What is the target? It is a sulfate transporter from Salmonella enterica, a protein of the kind that carries sulfate across the cell membrane, and the sequence used here may be only one domain of it.

Target sequence: MTPQLTWTREAGTLMLAGELDQDVLTPLWDARVEAMTGVTRIDLSQISRVDTGGLALLAHLVNQAKKTGQCRVAVWR

What is being changed? A nanobody of 115 residues, numbered sequentially along the chain. Each candidate alters the best design so far, called the parent sequence.

Starting binder sequence: QVQLVESGGALVQPGGSLRLSCAASGFTSPILMARWYRQAPGKEREWVAGMLIGLDLISYEDSVKGRFTISRDDARNTVYLQMNSLKPEDTAVYYCNVNNGGNYWGQGTQVTVSS

Folding the sequences together gives this model.
């Protein structure tokens, strides 16, 4: 079984890959503080599908970044 | 039956404008994410523009920023790409990709920019 959602961090960009789906989001949710450390951009170019749970996670990550006083912009590629 | 159909591709002169449409039919859930891609002959498909609808987030590839605008019409369940100030390097087959919990691609529409 291949993981449905993975992420890496490169030069201030959090790169997401796979499916942004309620059923597979828990590992990223659990890691959300570390994953967003130093992040100014989110790259969705490798995301093939999104559902409402995945959208909610993404909204939380963006809002979390704003509350820490860092200006974050979700960016698609 | 679920379908995405792109339309609006045409032959235009440099500096011209076109509006592409991506009409969704048979969807039972609202569109959450929409993206436009293009593929020129002999090249890999490249991302052009994207819209994450629930968050009001829109982004563009650098070479089209300021010239292209992605938008939607919820009443018609349709996504658009307004293309202004067209250049020969914009010549490609344009594809739309739509997500509503499922992932769907259209068949593509040809845009040709030439004198």
């Amino acid at each position: 079984m291949t993981p449905q959602l993975t992420w890496t961090r490169e030069a201030g960009t959090l790169m997401l890959a796979g499916e942004l789906d309620q059923d597979v989001l828990t590992p990223l949710w659990d890691a959300r503080v570390e994953a967003m450390t130093g992040v100014t951009r989110i790259d969705l170019s490798q995301i093939s599908r999104v559902d409402t749970g995945g959208l909610a996670l993404l909204a939380h990550l963006v809002n979390q970044a704003k509350k820490t006083g860092q200006c974050r912009v979700a960016v698609w590629r | 039956q679920v379908q995405l159909v792109e339309s609006g591709g045409a032959l235009v002169q440099p500096g011209g404008s076109l509006r592409l449409s991506c009409a969704a039919s048979g969807f039972t859930s609202p569109i959450l994410m929409a993206r436009w891609y293009r593929q020129a002959p002999g090249k890999e498909r490249e991302w052009v523009a994207g819209m994450l609808i629930g968050l009001d987030l829109i982004s563009y590839e650098d070479s089209v920023k300021g010239r292209f605008t992605i938008s939607r019409d919820d009443a018609r369940n349709t996504v658009y790409l307004q293309m202004n100030s067209l250049k020969p390097e914009d010549t490609a087959v344009y594809y739309c990709n739509v997500n509503n919990g499922g992932n769907y691609w259209g068949q593509g529409t040809q845009v040709t920019v030439s004198s």

Where does the binder sit? The modelled site has a greasy part, with the target's Leu55, Leu58 and Ala59 on a helix and Val75 and Trp76 on a strand, and a more polar loop running from Ser48 to Asp51. In the starting design, CDR2 covers the greasy part, CDR3 follows the loop, and CDR1 touches both. Both chains have a Leu55, so the owner is always stated. All structures and outcomes described here are computed; none has been measured.

Is the L52R+G54A+L57I candidate expected to keep, gain or lose binding to the target? It is likely to lose binding, so the parent sequence stands. All three replacements are in CDR2. The binder's Leu52 rests on the target's Leu58 and Trp76, Gly54 only grazes Leu55, and Leu57 has no lasting contact. The candidate's own placement is not modelled reliably. A charged arginine probably suits that greasy spot poorly, though the three replacements cannot be separated.

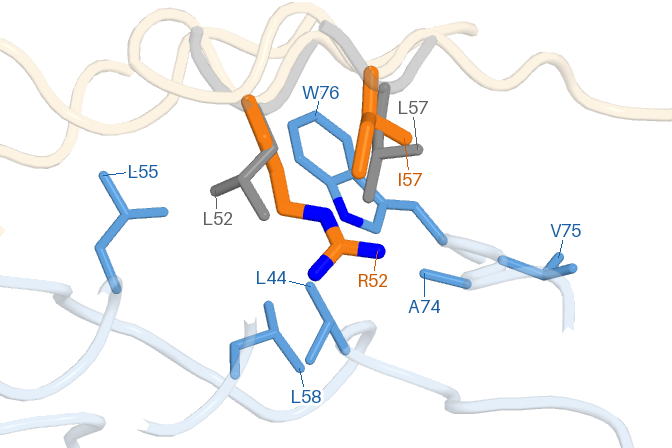
L52R and L57I laid onto the earlier design's pose, near the target's Leu55, Leu58, Val75 and Trp76, with the old side chains in gray, the new ones in orange and the target's residues in blue. Only one of the repeated predictions is pictured each time, with dashes for its possible hydrogen bonds; the text follows the consensus of the predictions, so the two can differ.

What is the net effect on predicted binding when the parent sequence takes the single replacement N99M? A net gain, and Met99 is carried forward. In CDR3, Asn99 touches the target's Arg49 and Val50, and its side chain hydrogen-bonds to the backbone of Val50. Met99 gives up that bond but lies against Ser48, Arg49 and Val50. The longer, greasier side chain probably makes up for the lost polar contact. The binder's Leu32 also gains the target's Leu55, while Arg35 loses its bond to the backbone of Ile47.

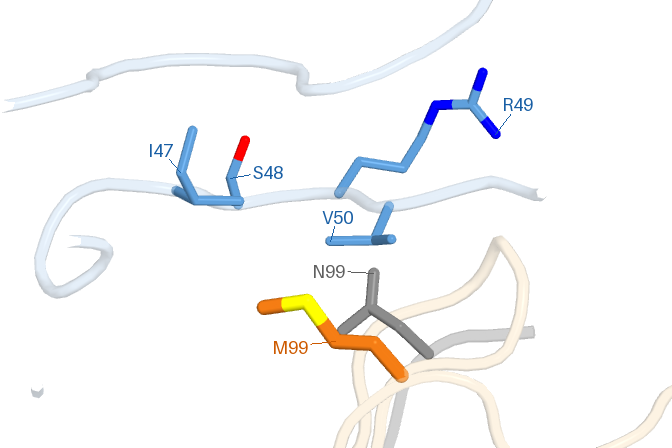
N99M beside the target's Ile47, Ser48, Arg49 and Val50.

Does I53W strengthen or weaken the modelled complex? It does neither, and the parent sequence is unchanged. Ile53, in CDR2, only brushes the target's Leu55, and Trp53 finds no lasting contact at all. The binder's Leu52 loses its touch on Leu58, yet the prediction hardly moves. Position 53 probably lies too far out for extra size to matter.

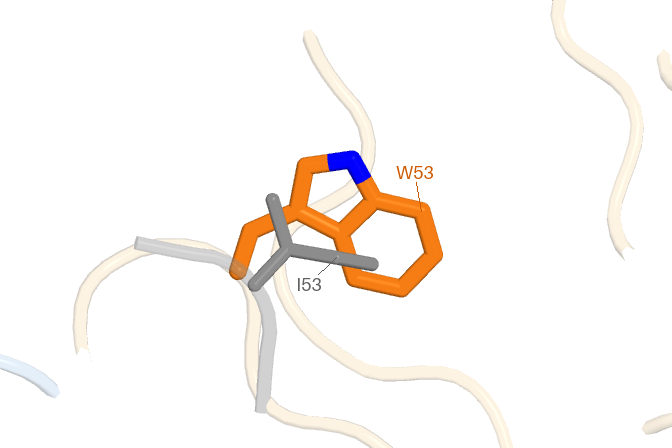
I53W, with no target residue close enough to be drawn.

Could R35N+L52S+L57S cost the binder some of its predicted grip on the target? Yes, the grip loosens greatly, and the parent sequence stays. In CDR1, the side chain of Arg35 hydrogen-bonds to the backbone of the target's Leu44 and Arg77. In CDR2, Leu52 covers Leu55, Leu58 and Val75, while Leu57 lightly touches Val62 and Val73. No reliable placement emerges for the candidate. All three new side chains are smaller than the old ones, which probably leaves less to hold the target, but the shares of blame are unknown.

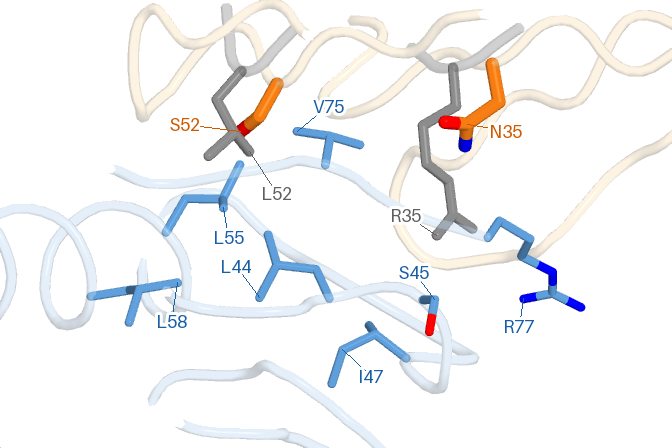
R35N and L52S near the target's Leu44, Ile47, Leu55, Leu58, Val75 and Arg77.

Honestly, is L55V bad news for binding? Yes, predicted binding suffers, and leucine stays at 55. This CDR2 side chain sits on the target's Leu55, Leu58 and Ala59. Valine still reaches Leu55 and Ala59 but loses Leu58. As the only replacement here, it suggests that even a slightly shorter greasy side chain covers this patch less well.

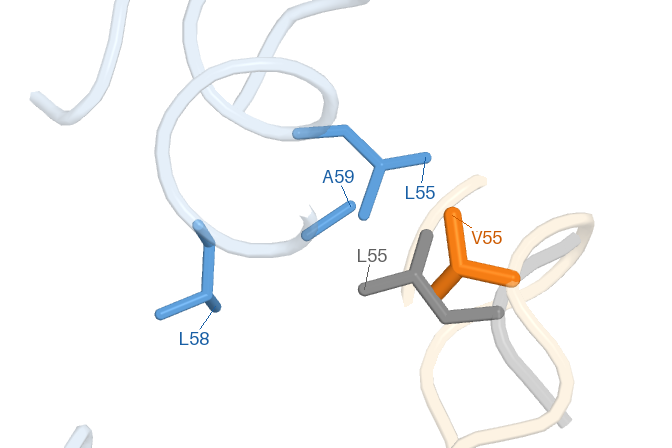
L55V against the target's Leu55, Leu58 and Ala59.

Should L52W+L55F+L57V be avoided? Yes, binding is predicted to drop, and none of the three CDR2 replacements is kept. Yet the greasy contacts multiply: Trp52 touches the target's Leu44, Leu55, Ala59 and Trp76, Phe55 touches Leu55, Ala56 and Ala59, and Val57 reaches Trp76. Met33 and Ser59 gain contacts too. Meanwhile, in CDR3, Met99 loses Ser48 and Arg49, and Gly101 loses its backbone hydrogen bond to Arg49. Perhaps the bulkier CDR2 side chains disturb the fit at the loop.

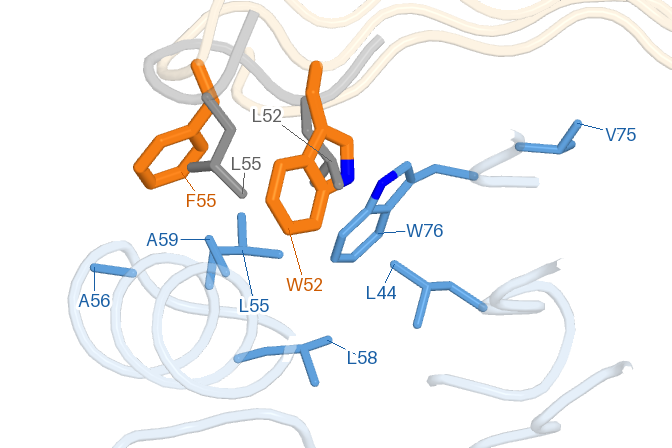
L52W and L55F around the target's Leu44, Leu55, Leu58, Ala59 and Trp76.

Is R35I+G101R+N103S likely to keep, gain or lose binding? It is likely to lose a great deal, so the parent sequence holds. In the parent, the side chain of Arg35 bonds to the backbone of the target's Leu44 and Arg77. In CDR3, Gly101 makes backbone hydrogen bonds to Arg49 and Val50, and the side chain of Asn103 bonds to the backbone of Ser48. The candidate has no trustworthy modelled placement. Isoleucine's side chain cannot hydrogen-bond as arginine's does, which may contribute, but nothing here isolates one replacement.

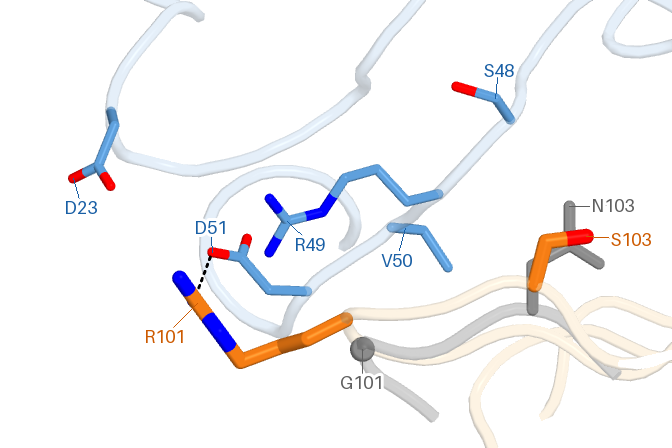
G101R and N103S near the target's Ser48, Arg49, Val50 and Asp51.

What is the net effect when L52F is made alone? A large net loss in predicted binding, and Leu52 remains. In the parent sequence, this CDR2 leucine fills a spot beside the target's Leu55, Leu58 and Val75. The model finds no dependable placement with phenylalanine there, so there are no new contacts to compare. Both side chains are greasy, so the larger aromatic ring may simply fit less well.

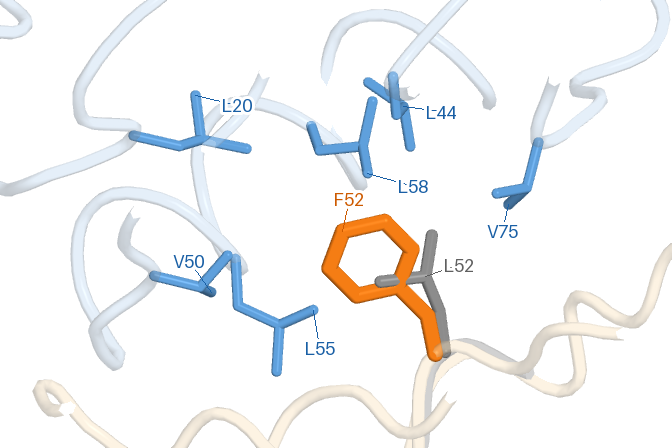
L52F near the target's Leu44, Leu55, Leu58 and Val75.

Does G101E strengthen or weaken the predicted complex? It strengthens it, and Glu101 joins Met99 in the parent sequence. The backbone of residue 101, in CDR3, keeps its hydrogen bonds to the target's Arg49 and Val50, and the new side chain now also lies against Arg49. Opposite charges probably help there, even with the negative Asp51 nearby. The backbone of Asn100 gains a bond to the backbone of Val50, while Asn103 loses its bond to the backbone of Ser48.

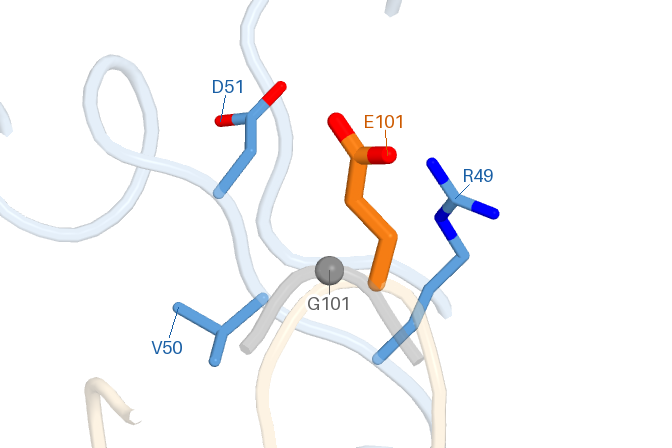
G101E beside the target's Arg49, Val50 and Asp51.

Could L57E cost the binder some of its predicted grip? Yes, the grip loosens greatly, and Leu57 stays in place. This CDR2 leucine only lightly touches the target's Val62 and Val75. Glu57 instead forms a salt bridge with Lys66, which sounds like an improvement. The one recorded loss is the binder's Leu52 letting go of Val75, and that seems too little to explain so large a fall.

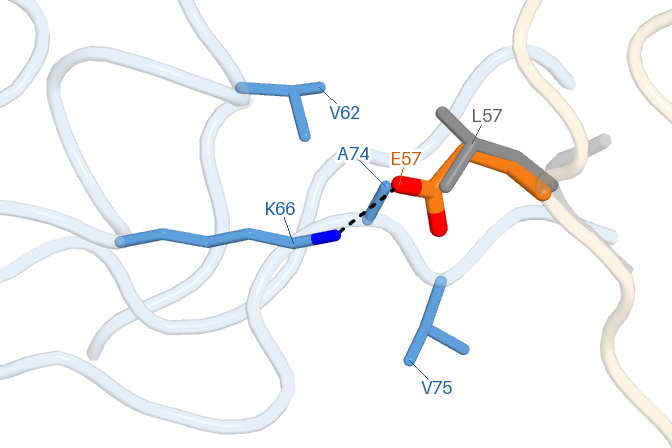
L57E near the target's Val62, Lys66 and Val75.

Frankly, is L32S+L57I+M99F bad news for binding? Yes, predicted binding suffers badly, and the parent sequence goes on unaltered. Leu32, in CDR1, covers the target's Val50, Asp51, Thr52 and Leu55. Met99, in CDR3, runs along Ile47 to Val50, while Leu57 has only light contacts. The candidate cannot be placed with confidence. Small, polar serine probably gives up much of leucine's greasy surface, but the role of each replacement stays open.

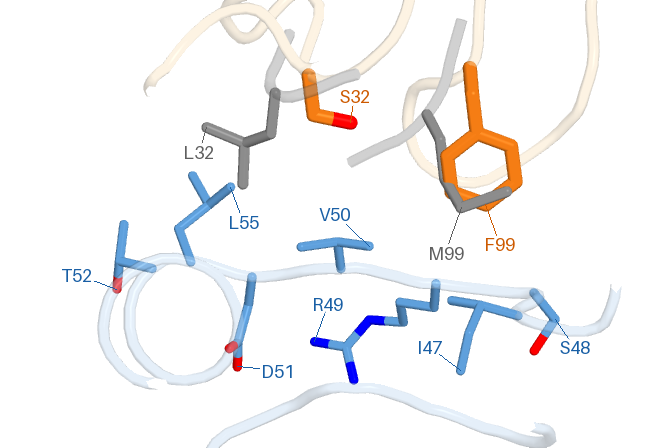
M99F and L32S near the target's Ile47, Ser48, Arg49, Val50, Asp51, Thr52 and Leu55.

Should N103R be avoided? Yes, binding is predicted to drop, and Asn103 is retained. In CDR3, Asn103 now barely meets the target's Ser48, whereas the side chain of Arg103 hydrogen-bonds to the backbone of Ile47. Met33 gains Leu44 and Val50, and Arg35 gains Arg77. Against these, Leu32 loses the target's Leu55. On balance, the contacts do not explain the decline.

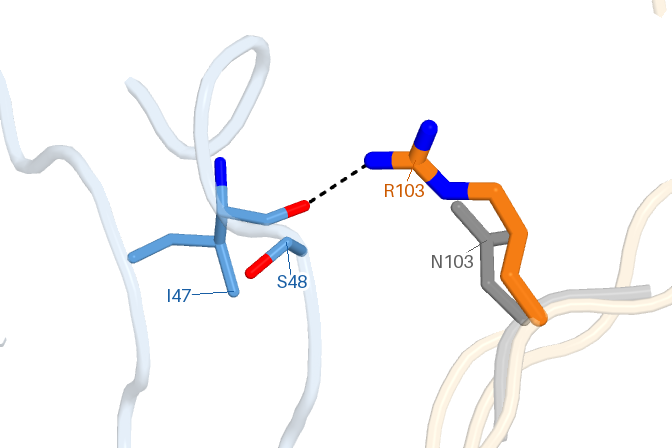
N103R near the target's Ile47 and Ser48.

Is the N100D candidate expected to keep, gain or lose binding? It is expected to lose much of it, and the parent sequence keeps Asn100. This CDR3 residue forms a hydrogen bond, backbone to backbone, with the target's Val50. The two side chains are similar in size, but aspartate is negatively charged, and no reliable placement is found for it. The extra charge, right next to the binder's Glu101, is a plausible cause.

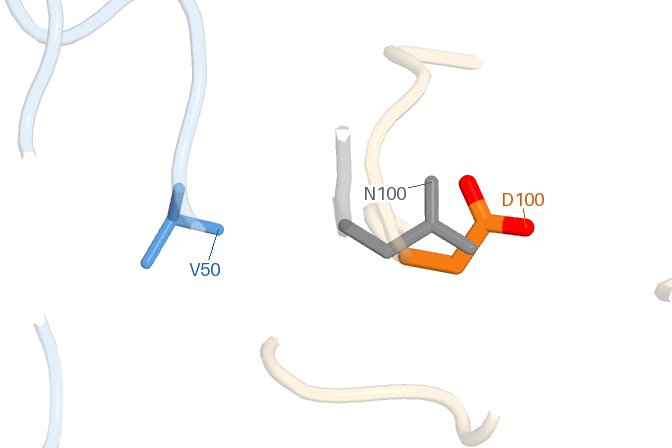
N100D beside the target's Val50.

What is the net effect of L55E? A large net loss in predicted binding, so Leu55 remains in the binder. In CDR2, leucine rests on the target's Leu55 and Ala59, while glutamate touches only Ala59. Over in CDR3, the backbone bond between Glu101 and Val50 disappears as well. A charged side chain is probably a poor match for such a greasy patch.

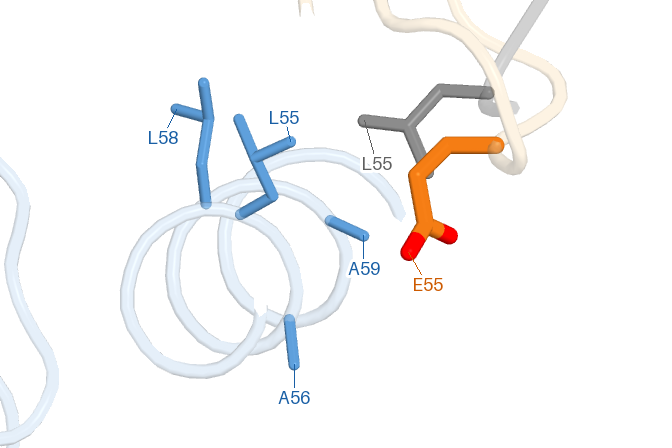
L55E near the target's Leu55, Ala56, Leu58 and Ala59.

Does L52F strengthen or weaken the complex now that the parent sequence carries Met99 and Glu101? It weakens it greatly, by prediction, and Leu52 stays. This time the pose can be read. The leucine touches the target's Leu44 and Val75, and Phe52 touches Leu44, Leu55 and Leu58, while Leu57 gains Val62. The number of contacts therefore does not account for the loss. A poorer fit for the bulkier ring remains a possibility.

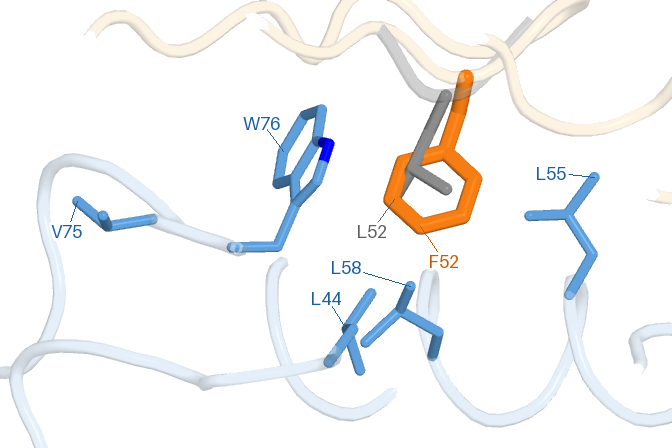
L52F near the target's Leu44, Leu55, Leu58, Val75 and Trp76.

Could L32S+L55V+S59N cost the binder some of its predicted grip? Yes, the grip loosens, and all three are left out of the parent sequence. Ser32 stays on the target's Val50, with a side-chain bond to its backbone, but loses Asp51, Thr52 and Leu55. In CDR2, Val55 holds on to Leu55 and Ala59, and Asn59 keeps serine's bond to the backbone of Val75. Elsewhere, Leu52 loses Leu44 and Glu101 loses its backbone bond to Val50. The smaller side chain at 32 may matter, but the candidate does not isolate it.

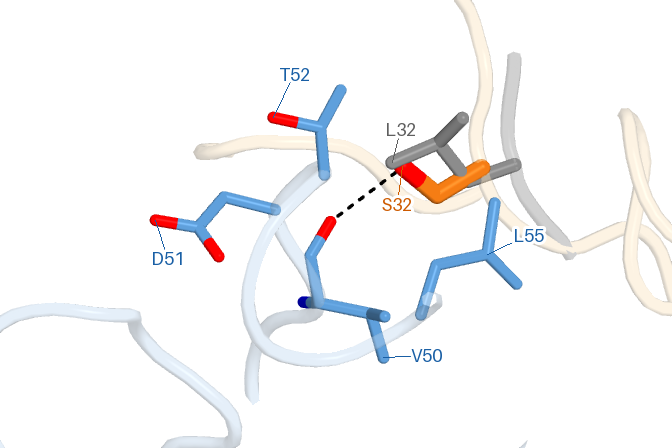
L32S near the target's Val50, Asp51, Thr52 and Leu55.

To be blunt, is L52Y bad news for binding? Yes, predicted binding suffers, and the parent sequence keeps its leucine. Tyr52 touches the same target residues, Leu44 and Val75. Nearby, Met33 gains Val50, the binder's Leu55 gains Leu58, and Leu57 gains Val75. The only listed loss is Glu101 moving off Arg49. The contacts give no firm explanation, though tyrosine does bring both more bulk and a polar group to a greasy spot.

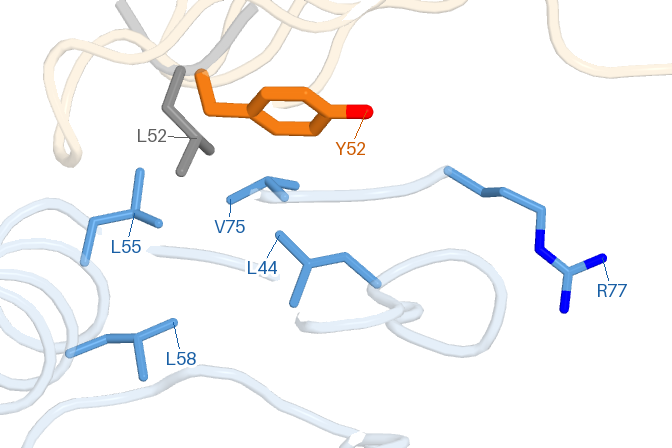
L52Y near the target's Leu44, Leu55, Leu58, Val75 and Arg77.

Should L32H+G50F+L57E be avoided? No, it is predicted to boost binding, and all three replacements enter the parent sequence. His32, in CDR1, keeps the target's Val50, Asp51 and Leu55 but drops Thr52. In CDR2, Gly50 has no lasting contact, whereas Phe50 covers Leu44, Val75 and Arg77. Glu57 lies on Val75, with a side-chain bond to its backbone. Leu52 loses Leu44, and Ser59 loses its bond to Val75. The large aromatic surface at 50 probably helps, but only the trio as a whole can be credited.

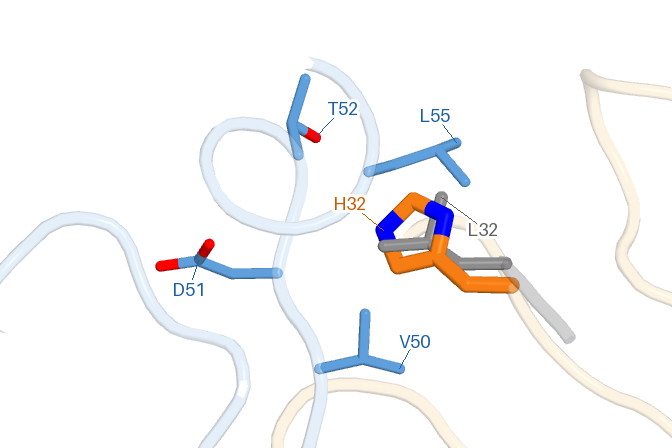
L32H near the target's Val50, Asp51, Thr52 and Leu55.

Is R35M+S59L+N100G likely to keep, gain or lose binding? It is likely to lose a great deal, so the parent sequence stays as it is. Met35 touches the target's Val75 but lacks arginine's side-chain bond to the backbone of Leu44. Leu59, in CDR2, trades Trp76 and a bond to the backbone of Arg77 for Val62, Lys66 and Cys71. Gly100 keeps its backbone bond to Val50. The whole pose shifts, and Phe50 exchanges Val75 and Arg77 for Val73. Losing arginine's polar contact may contribute, but the three replacements are not separated.

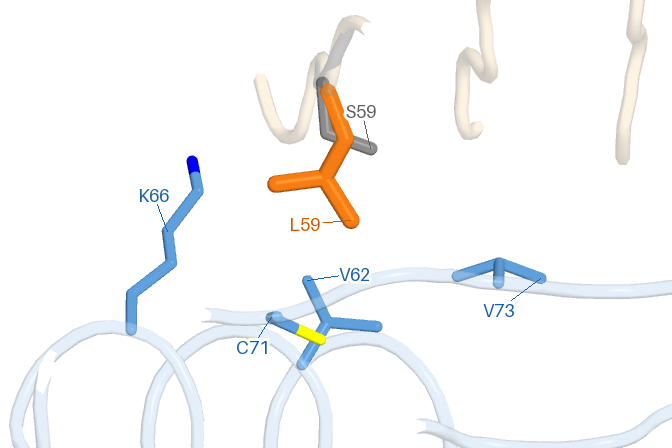
S59L, with the old binder laid onto the new pose, near the target's Val62, Lys66, Cys71 and Val73.

Which design leads at the end? It is the parent sequence carrying N99M+G101E+L32H+G50F+L57E. It is predicted to bind far better than the starting design, with a confidently modelled interface.

Final binder sequence: QVQLVESGGALVQPGGSLRLSCAASGFTSPIHMARWYRQAPGKEREWVAFMLIGLDEISYEDSVKGRFTISRDDARNTVYLQMNSLKPEDTAVYYCNVMNEGNYWGQGTQVTVSS

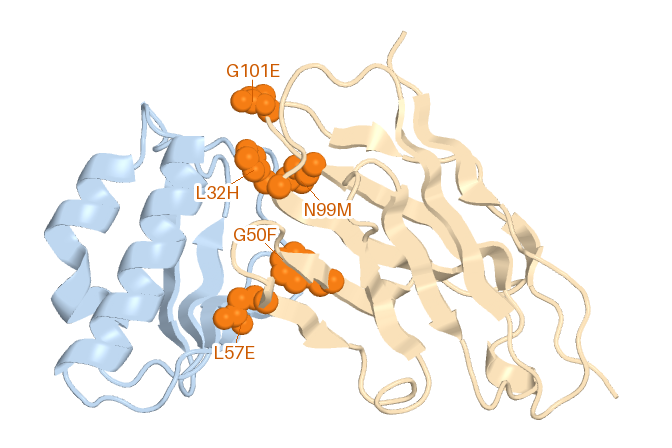
The whole final complex, with the target in pale blue, the binder in pale orange and the side chains that differ from the start as orange spheres.

What does this target want from a binder? Over its greasy patch, the predictions favor leucine at 52 and 55. Phenylalanine and tyrosine fail alone at 52, as do valine and glutamate at 55, so neither greasiness nor a high contact count is enough. Phenylalanine at 50 appears to add useful aromatic cover, though it was tested only alongside His32 and Glu57.

Along the loop, the predictions favor a long, greasy methionine at 99 and a negative glutamate at 101, beside the target's Arg49. Each helps as a single replacement. Asparagine is favored at 100, where an added negative charge is costly, and at 103, where arginine does worse.

Other positions call for more caution. Arginine at 35 looks worth keeping for its side-chain bond to the target's backbone, since every candidate without it falls far behind, but always with other replacements present. Serine at 59 is in the same position: its alternatives appear only in losing groups. At 32, histidine belongs to a winning trio and serine to two losing ones. Glutamate at 57 fails alone in an earlier parent sequence yet succeeds within that trio, so its value seems to depend on its surroundings. Position 53 offers little either way.

What is best avoided, then, is charge or extra bulk at 52, a shortened or charged side chain at 55, and added negative charge at 100. These are lessons about what the predictions favor, and whether any of these designs really binds is still unknown.